Minibinder design against a Strongyloidea C-type lectin domain-containing protein

The surface that the binder covers on this Strongyloidea C-type lectin domain-containing protein consists of a strand near the C-terminus, an acidic helix beside it and the adjoining loops. The structures and outcomes described here are all computed, and none is a laboratory measurement.

Target sequence: MFAADSMDEWNEVMSFTPLYFWAWTGIVQEEATDAPYVKGGQLDASKVNWLVKTSSSLANGWSVASKCAAYYNMDLIASNYVYFYPCSYQYYSICEKDLGRR

Starting sequence of the 88-residue binder: MLRIYRPRPERRVEEDGGVERVPLRFEFELEDDGGPLSFRPIVYVYATSRGKLVAIFDPRSLSDEFAPERREAIMAVAAEEAEKILEQ

Predicted structure:
């Protein structure tokens, strides 16, 4: 499972996602009153390019039926965005593994 | 048992400082005790600047019954094979 620890890591990995498709980010929000967070990672989820800049999760599609955030790649970092969608959607998924470890 | 058919990266193209990156593409043929499985996961693998592999799973190639734990097993195999190819 990919879980970003920094914006540098986020930007590199998101650049690999297919153009004009959504990819799951690992960002979730469990309850309406929670803040979004990167599950298993250290990145502050408020730093990513949310579609609606106010950072309100409700303005960015969160509901009890849409608790997972996906990244849409438009090949322009300023336009690429994150938004909440139903976790059951079949978007691209990202996994990460260290090279050559024992 | 897992069988892998994989294309090599097409090639580097250099112009105006740009290099086209072509991921390693894996299409897995999967088997279990009952024989070959009917679905063939497609995975695109990139090497990161941080010494890691990133695998991006094409959702159109996954079965709805494909458990998340099986994705990790496929990632492990893909990572081993990608490492061998990238070291050539």
């Amino acid at each position: 499972m990919f879980a970003a620890d920094s914006m540098d890591e986020w930007n590199e990995v998101m650049s690999f996602t297919p153009l004009y498709f959504w990819a799951w980010t690992g960002i979730v929000q469990e309850e309406a009153t929670d803040a979004p967070y990167v599950k298993g990672g250290q990145l502050d989820a408020s730093k990513v390019n949310w579609l609606v800049k106010t950072s309100s999760s409700l303005a960015n599609g969160w509901s009890v039926a849409s608790k997972c955030a996906a990244y849409y790649n438009m090949d322009l970092i300023a336009s690429n965005y994150v938004y909440f969608y139903p976790c059951s959607y079949q978007y691209y998924s990202i996994c990460e593994k260290d090279l050559g470890r024992r | 048992m897992l069988r892998i058919y994989r294309p090599r990266p097409e090639r580097r193209v250099e112009e105006d400082g740009g290099v086209e990156r072509v991921p390693l593409r894996f299409e897995f043929e999967l088997e279990d005790d009952g024989g070959p499985l009917s679905f063939r996961p497609i995975v695109y693998v990139y090497a990161t600047s941080r010494g890691k592999l990133v695998a991006i799973f094409d959702p159109r190639s996954l079965s709805d019954e494909f458990a998340p734990e099986r994705r990790e097993a496929i990632m492990a195999v893909a990572a081993e094979e990608a490492e061998k190819i990238l070291e050539q």

In the starting model, the binder's fourth strand, Gly51 to Asp58, pairs with the target backbone at Ser93, Cys95, Lys97 and Leu99. Binder Arg21, Tyr46, Val54 and Ile56 gather around Phe16 of the target helix, while the binder's own helix lies over target Cys95 to Leu99. Each trial makes one or more swaps in the parent sequence, meaning the best design up to that point, and is compared with it.

The first trial evaluates arginine in place of binder Asp16, and the predicted effect on binding is neutral. The aspartate, on the first strand, has no steady contact, whereas arginine hydrogen bonds to the target backbone at Ser15 and Thr17 and rests against Leu19. Binder Ile56 loses touch with target Thr17, which may offset the gain. The swap is not kept.

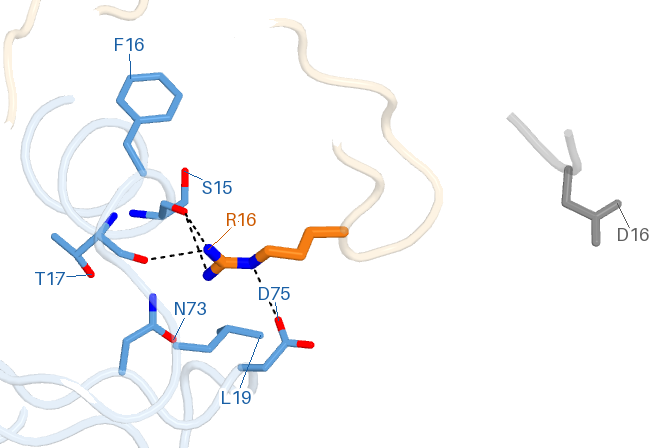
Arginine (orange) in place of binder Asp16 (gray, overlaid on the new pose), with target Ser15, Phe16, Thr17 and Leu19 in blue. Only one of the repeated predictions is pictured each time, with dashes for its possible hydrogen bonds; only those that persist from model to model count as bonds in the text.

As far as predicted binding goes, giving the binder tyrosine in place of Arg21, leucine in place of Tyr46, alanine in place of Lys52 and leucine in place of Glu83 is strongly detrimental. The model cannot place this variant reliably. The swaps alter side chains around target Phe16 and remove those that form a salt bridge with target Glu96 and a hydrogen bond to target Gly100, so no single cause stands out.

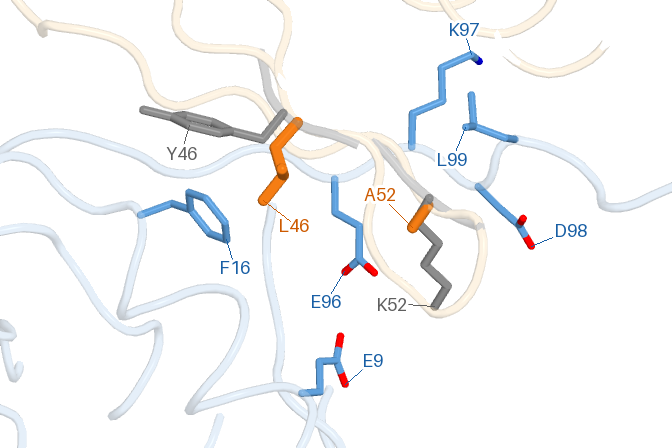
Alanine in place of binder Lys52 and leucine in place of Tyr46, with target Glu9, Phe16, Glu96 and Asp98.

If the binder takes on phenylalanine in place of Arg21, phenylalanine in place of Tyr46, glutamine in place of Thr48 and glycine in place of Ala55, its engagement is expected to be severely impaired. No dependable complex emerges. The first three positions border target Phe16, and binder Ala55 pairs with target Cys95. Glycine could loosen that strand, though its effect is not isolated.

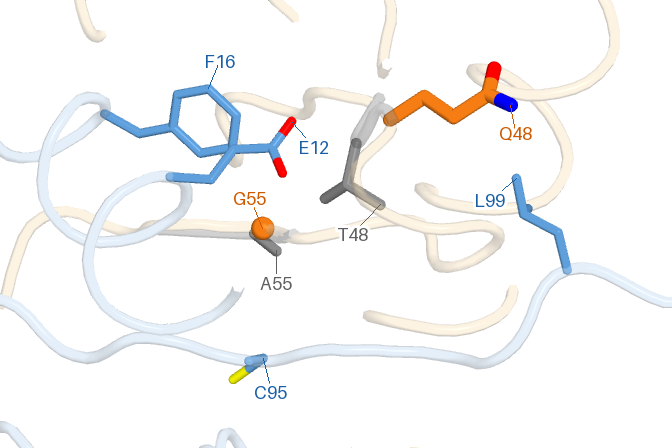
Glycine in place of binder Ala55 and glutamine in place of Thr48, with target Glu12, Phe16 and Cys95.

With glutamate in place of Tyr46, valine in place of Leu53, leucine in place of Val54 and serine in place of Ala55, the binder is predicted to fall far short of the parent sequence. Its position on the target is unresolved. Much of the pairing strand changes at once, and a negative charge replaces the ring beside target Phe16; either might be responsible.

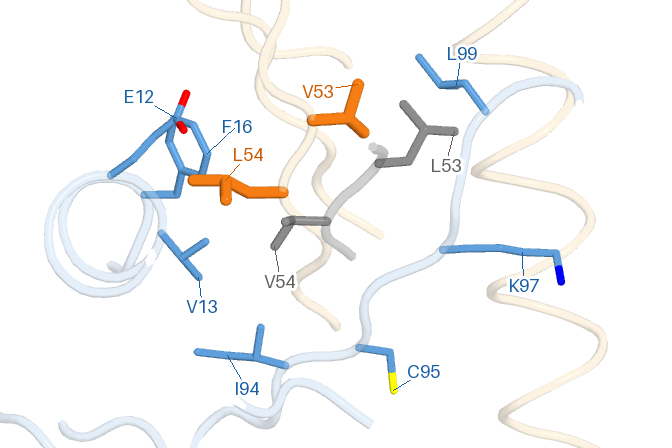
Leucine in place of binder Val54 and valine in place of Leu53, overlaid on the parent pose with target Val13, Phe16, Lys97 and Leu99.

With glutamine in place of Val54, the binder is predicted to hold the target far more loosely than the parent sequence does. Valine sits against target Val13 and Phe16, and the variant finds no reliable fit. This lone swap suggests that a longer, polar side chain is ill suited to that hydrophobic spot.

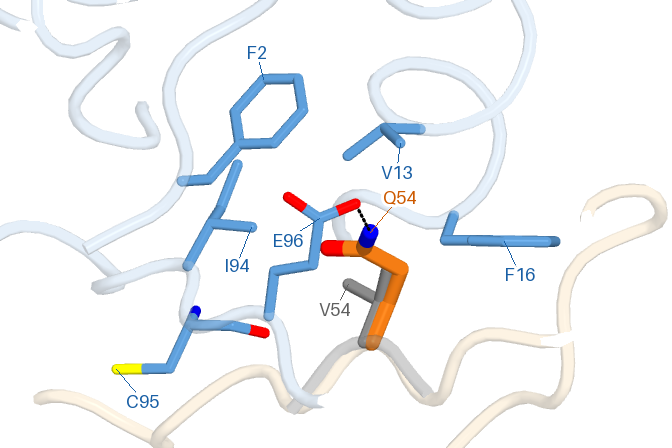
Glutamine in place of binder Val54, with target Val13, Phe16 and Ile94.

The next trial gives the binder glycine in place of Tyr46, isoleucine in place of Lys52, leucine in place of Ile56 and lysine in place of Arg71, and the computed call is strongly unfavorable. The docking becomes uncertain. The original residues cover target Phe16 and Tyr92 and make polar links to Glu96 and Ser93. Losing the tyrosine ring may matter, but the swaps cannot be separated.

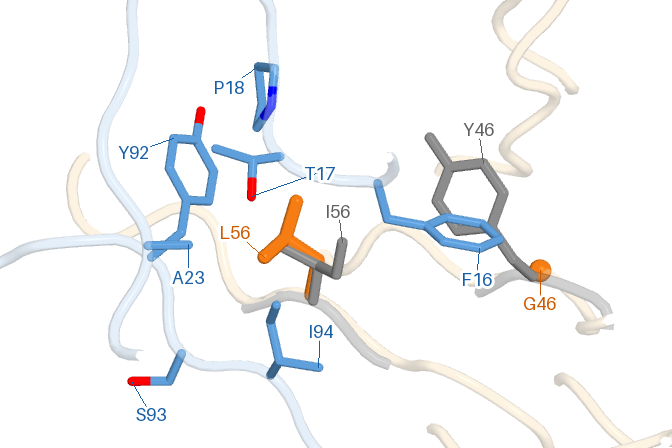
Leucine in place of binder Ile56 and glycine in place of Tyr46, with target Phe16, Thr17 and Tyr92.

For predicted binding, tyrosine in place of binder Lys52 is neutral. Lysine forms a salt bridge with target Glu96 and touches Asp98. Tyrosine instead lies against target Glu9 and Glu96 and hydrogen bonds to Glu9, while binder Gly51 loses its backbone bond to target Leu99. A positive charge seems dispensable here when other contacts replace it. The parent keeps its lysine.

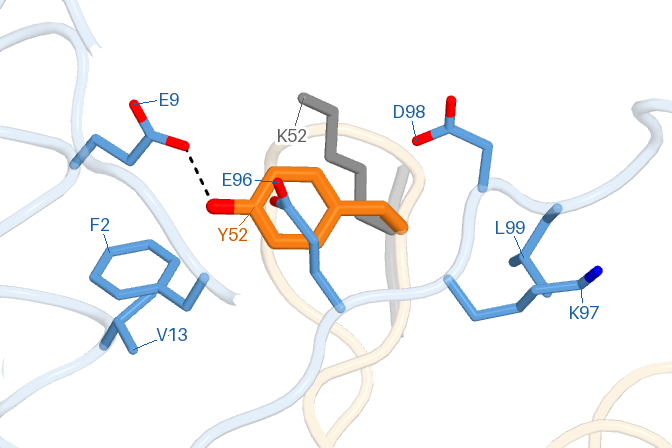
Tyrosine in place of binder Lys52, with target Glu9, Glu96, Asp98 and Leu99.

If the binder takes on threonine in place of Ile56, its modelled engagement is badly weakened. Isoleucine nestles among target Phe16, Thr17 and Tyr92, and with threonine no trustworthy arrangement appears. Threonine retains the branched shape that suits a strand, so the lost hydrophobic bulk or the added hydroxyl is the likelier cause.

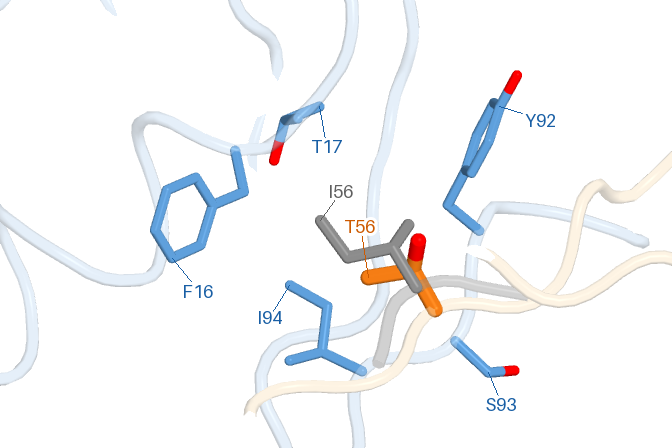
Threonine in place of binder Ile56, with target Phe16, Thr17 and Tyr92.

With arginine in place of Ile56, the binder is predicted to underperform the parent sequence by a wide margin. Again the complex is undefined. A larger polar residue fares no better than a smaller one, suggesting that the space between target Phe16 and Tyr92 needs a nonpolar occupant.

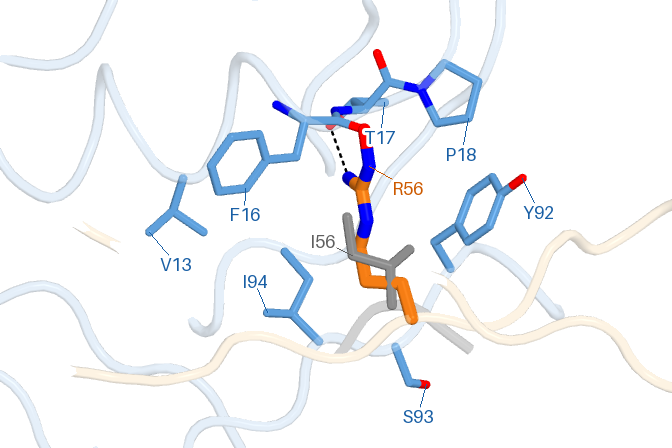
Arginine in place of binder Ile56, with target Phe16, Thr17, Pro18 and Tyr92.

Given tyrosine in place of Arg60, the binder is expected to hold on about as tightly as the parent sequence does. This loop residue exchanges a hydrogen bond to target Tyr92 for ring contacts with target Phe21 and Tyr92. The trade appears even, and the swap is not carried forward.

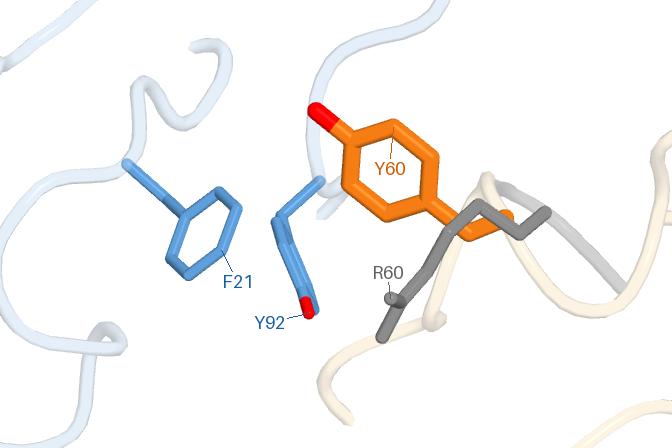
Tyrosine in place of binder Arg60, with target Phe21 and Tyr92.

Methionine in place of binder Pro23 is evaluated next, and the prediction is strongly favorable. Neither residue has a steady contact with the target, so the contacts do not explain the gain. Proline lacks a backbone NH and fits poorly in sheets, so replacing it may steady the binder's second strand, which carries Arg21. Met23 joins the parent sequence.

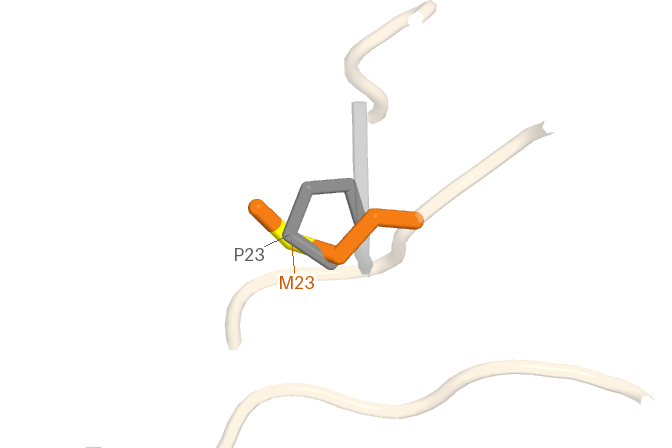
Methionine in place of binder Pro23, with no target residue near enough to be drawn.

As far as modelled binding goes, asparagine in place of binder Thr48 is highly detrimental. Threonine, on the third strand, only grazes target Glu12 and Phe16; asparagine presses against them and hydrogen bonds to Glu12. However, binder Arg21 loses a bond to the target's Ser15 backbone, and binder Lys52 and Phe57 lose side-chain contact with target Asp98 and Cys95, respectively. The larger side chain may nudge the binder out of position.

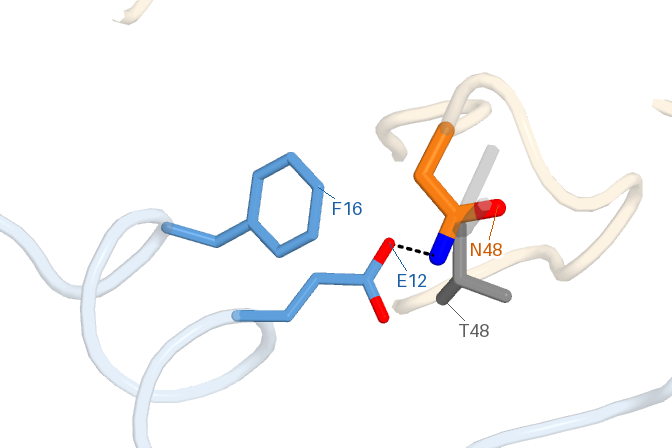
Asparagine in place of binder Thr48, with target Glu12 and Phe16.

If the binder takes on serine in place of Thr48, its predicted engagement is preserved. Serine brushes target Glu12 and Phe16 as lightly as threonine does. Binder Lys52 loses its links to target Glu9 and Asp98, and binder Arg60 its bond to target Tyr92, at no evident cost. A small side chain seems sufficient here, and threonine stays.

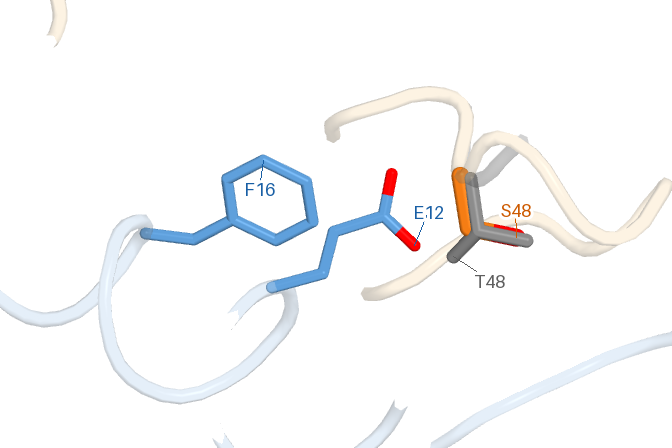
Serine in place of binder Thr48, with target Glu12 and Phe16.

With glutamine in place of Ile56, the binder is computed to do far worse than the parent sequence. Isoleucine touches target Phe16 and Tyr92, whereas glutamine leaves the binder without a credible placement. Like threonine and arginine, it presumably brings a polar group into a site that favors hydrocarbon.

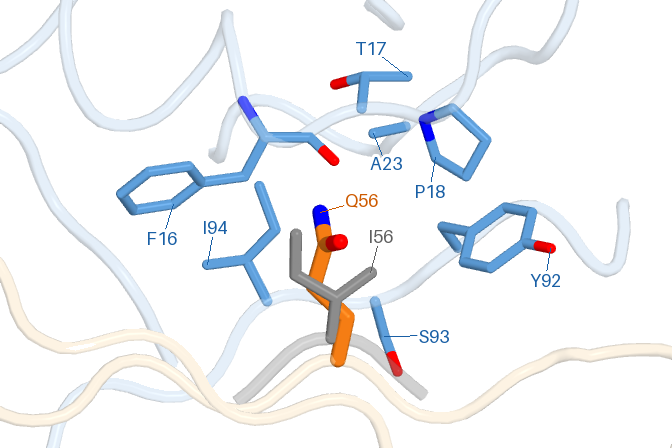
Glutamine in place of binder Ile56, with target Phe16, Thr17 and Tyr92.

With glutamate in place of Asp16, leucine in place of Tyr46, tyrosine in place of Phe57 and lysine in place of Arg60, the binder is predicted to hold on far more loosely than the parent sequence does. The glutamate still skims target Ser15, the leucine still meets target Phe16, and the tyrosine keeps the strand pairing. The lysine leaves target Phe21 and Tyr92 for Gln90. Binder Ile56 gains target Ile94, but binder Arg21, Gly51 and Lys52 lose polar links to target Ser15, Leu99 and Glu9, respectively. These scattered losses may add up, though no one swap can be blamed.

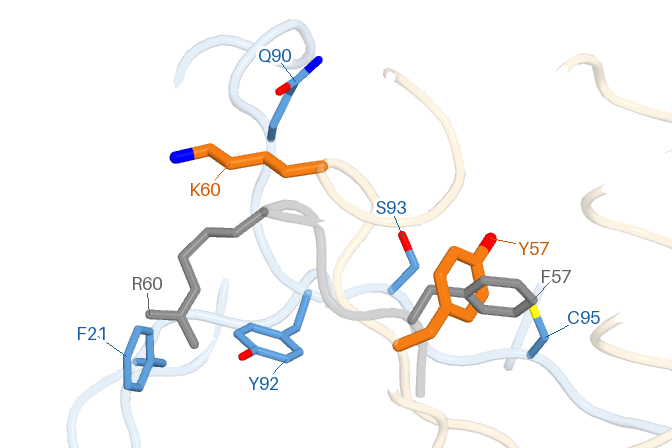
Tyrosine in place of binder Phe57 and lysine in place of Arg60, with target Phe21, Gln90, Tyr92, Ser93 and Cys95.

Another trial gives the binder arginine in place of Asp16, asparagine in place of Gly17, glutamate in place of Ala76 and glutamine in place of Glu83, and the computed call is favorable. The arginine hydrogen bonds to the target's Ser15 backbone and rests against Leu19, while the asparagine has no steady contact. On the binder helix, the glutamate forms a salt bridge with target Lys97, which alanine could not, and the glutamine keeps the contact with target Leu99. The salt bridge is a plausible contributor, since the arginine alone was neutral earlier, but the credit belongs to the set. All four swaps enter the parent sequence.

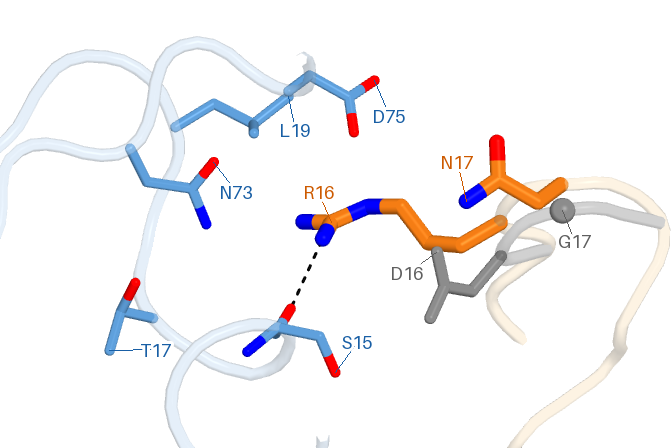
Arginine in place of binder Asp16 and asparagine in place of Gly17, with target Ser15, Thr17 and Leu19.

For expected binding, the combination of phenylalanine in place of binder Tyr46, serine in place of Thr48, isoleucine in place of Phe57 and valine in place of Met75 is neutral. The new ring still meets target Phe16, suggesting that the tyrosine hydroxyl is dispensable, and the serine just reaches target Glu12. The isoleucine keeps its backbone bond to target Ser93 but misses Cys95, and the valine retains only target Lys97. Binder Glu14 and Arg16 gain contact with target Phe16, perhaps compensating as binder Val54 loses it and binder Arg21 releases target Ser15. The parent is unchanged.

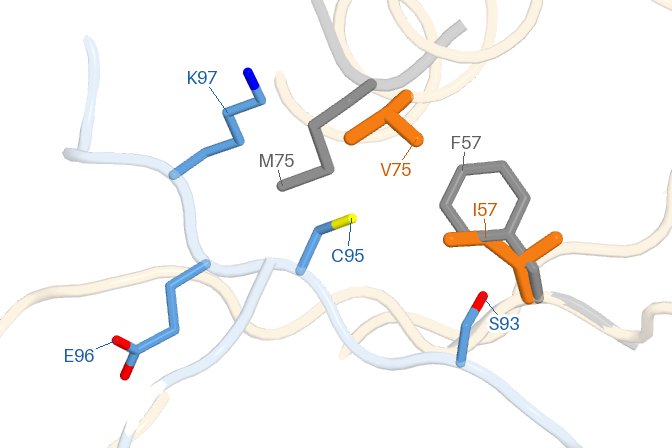
Isoleucine in place of binder Phe57 and valine in place of Met75, with target Ser93, Cys95, Glu96 and Lys97.

If the binder takes on phenylalanine in place of Arg16, valine in place of Leu53, leucine in place of Phe57 and leucine in place of Ala79, its engagement is predicted to stay about the same. The phenylalanine touches target Ser15 without arginine's hydrogen bond. Binder Val53 and Leu57 preserve the strand pairing, although Leu57 does not reach target Cys95. Binder Leu79 spreads over target Cys95, Glu96 and Lys97 as binder Met75 withdraws from the latter two, so coverage seems mainly to be redistributed. These swaps are not kept.

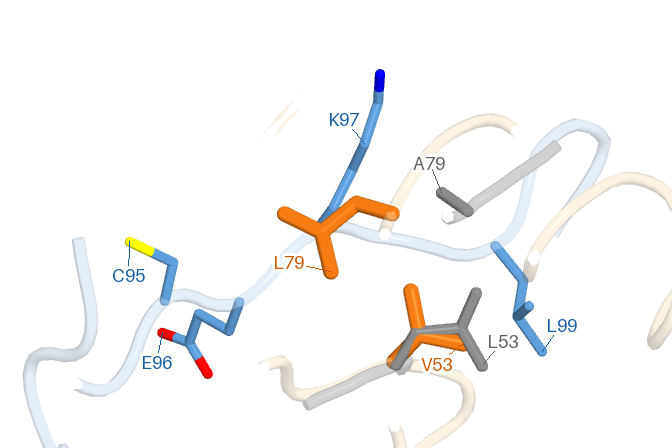
Valine in place of binder Leu53 and leucine in place of Ala79, with target Cys95, Glu96, Lys97 and Leu99.

The best design overall carries Arg16, Asn17, Met23, Glu76 and Gln83. It is predicted to bind far better than the starting design, and its interface is modelled with confidence.

Final binder sequence: MLRIYRPRPERRVEERNGVERVMLRFEFELEDDGGPLSFRPIVYVYATSRGKLVAIFDPRSLSDEFAPERREAIMEVAAEEAQKILEQ

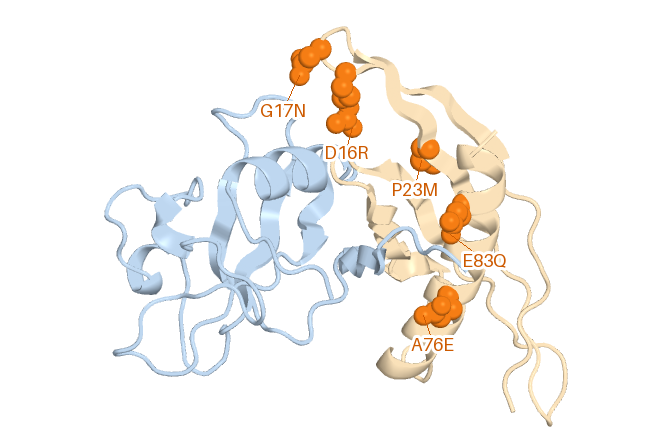
The final complex, with the target in pale blue, the binder in pale orange and the side chains that differ from the start as orange spheres.

For this target, the predictions favor a binder strand paired along target Ser93 to Leu99, with hydrophobic side chains covering target Val13, Phe16 and Tyr92. Binder Val54 and Ile56 carry that patch, supported by Arg21 and an aromatic ring at 46. Binder position 48 does best small, as threonine or serine, and position 23 does much better as methionine than as proline. There appears to be more freedom elsewhere in the binder: lysine or tyrosine at 52, arginine or tyrosine at 60, and, in the combinations tried, aliphatic residues at 57. Arginine at 16 and a glutamate at 76 facing target Lys97 are favored as part of a set. The predictions argue against polar side chains at binder positions 54 and 56, asparagine at 48, and assuming that an added contact means a better design.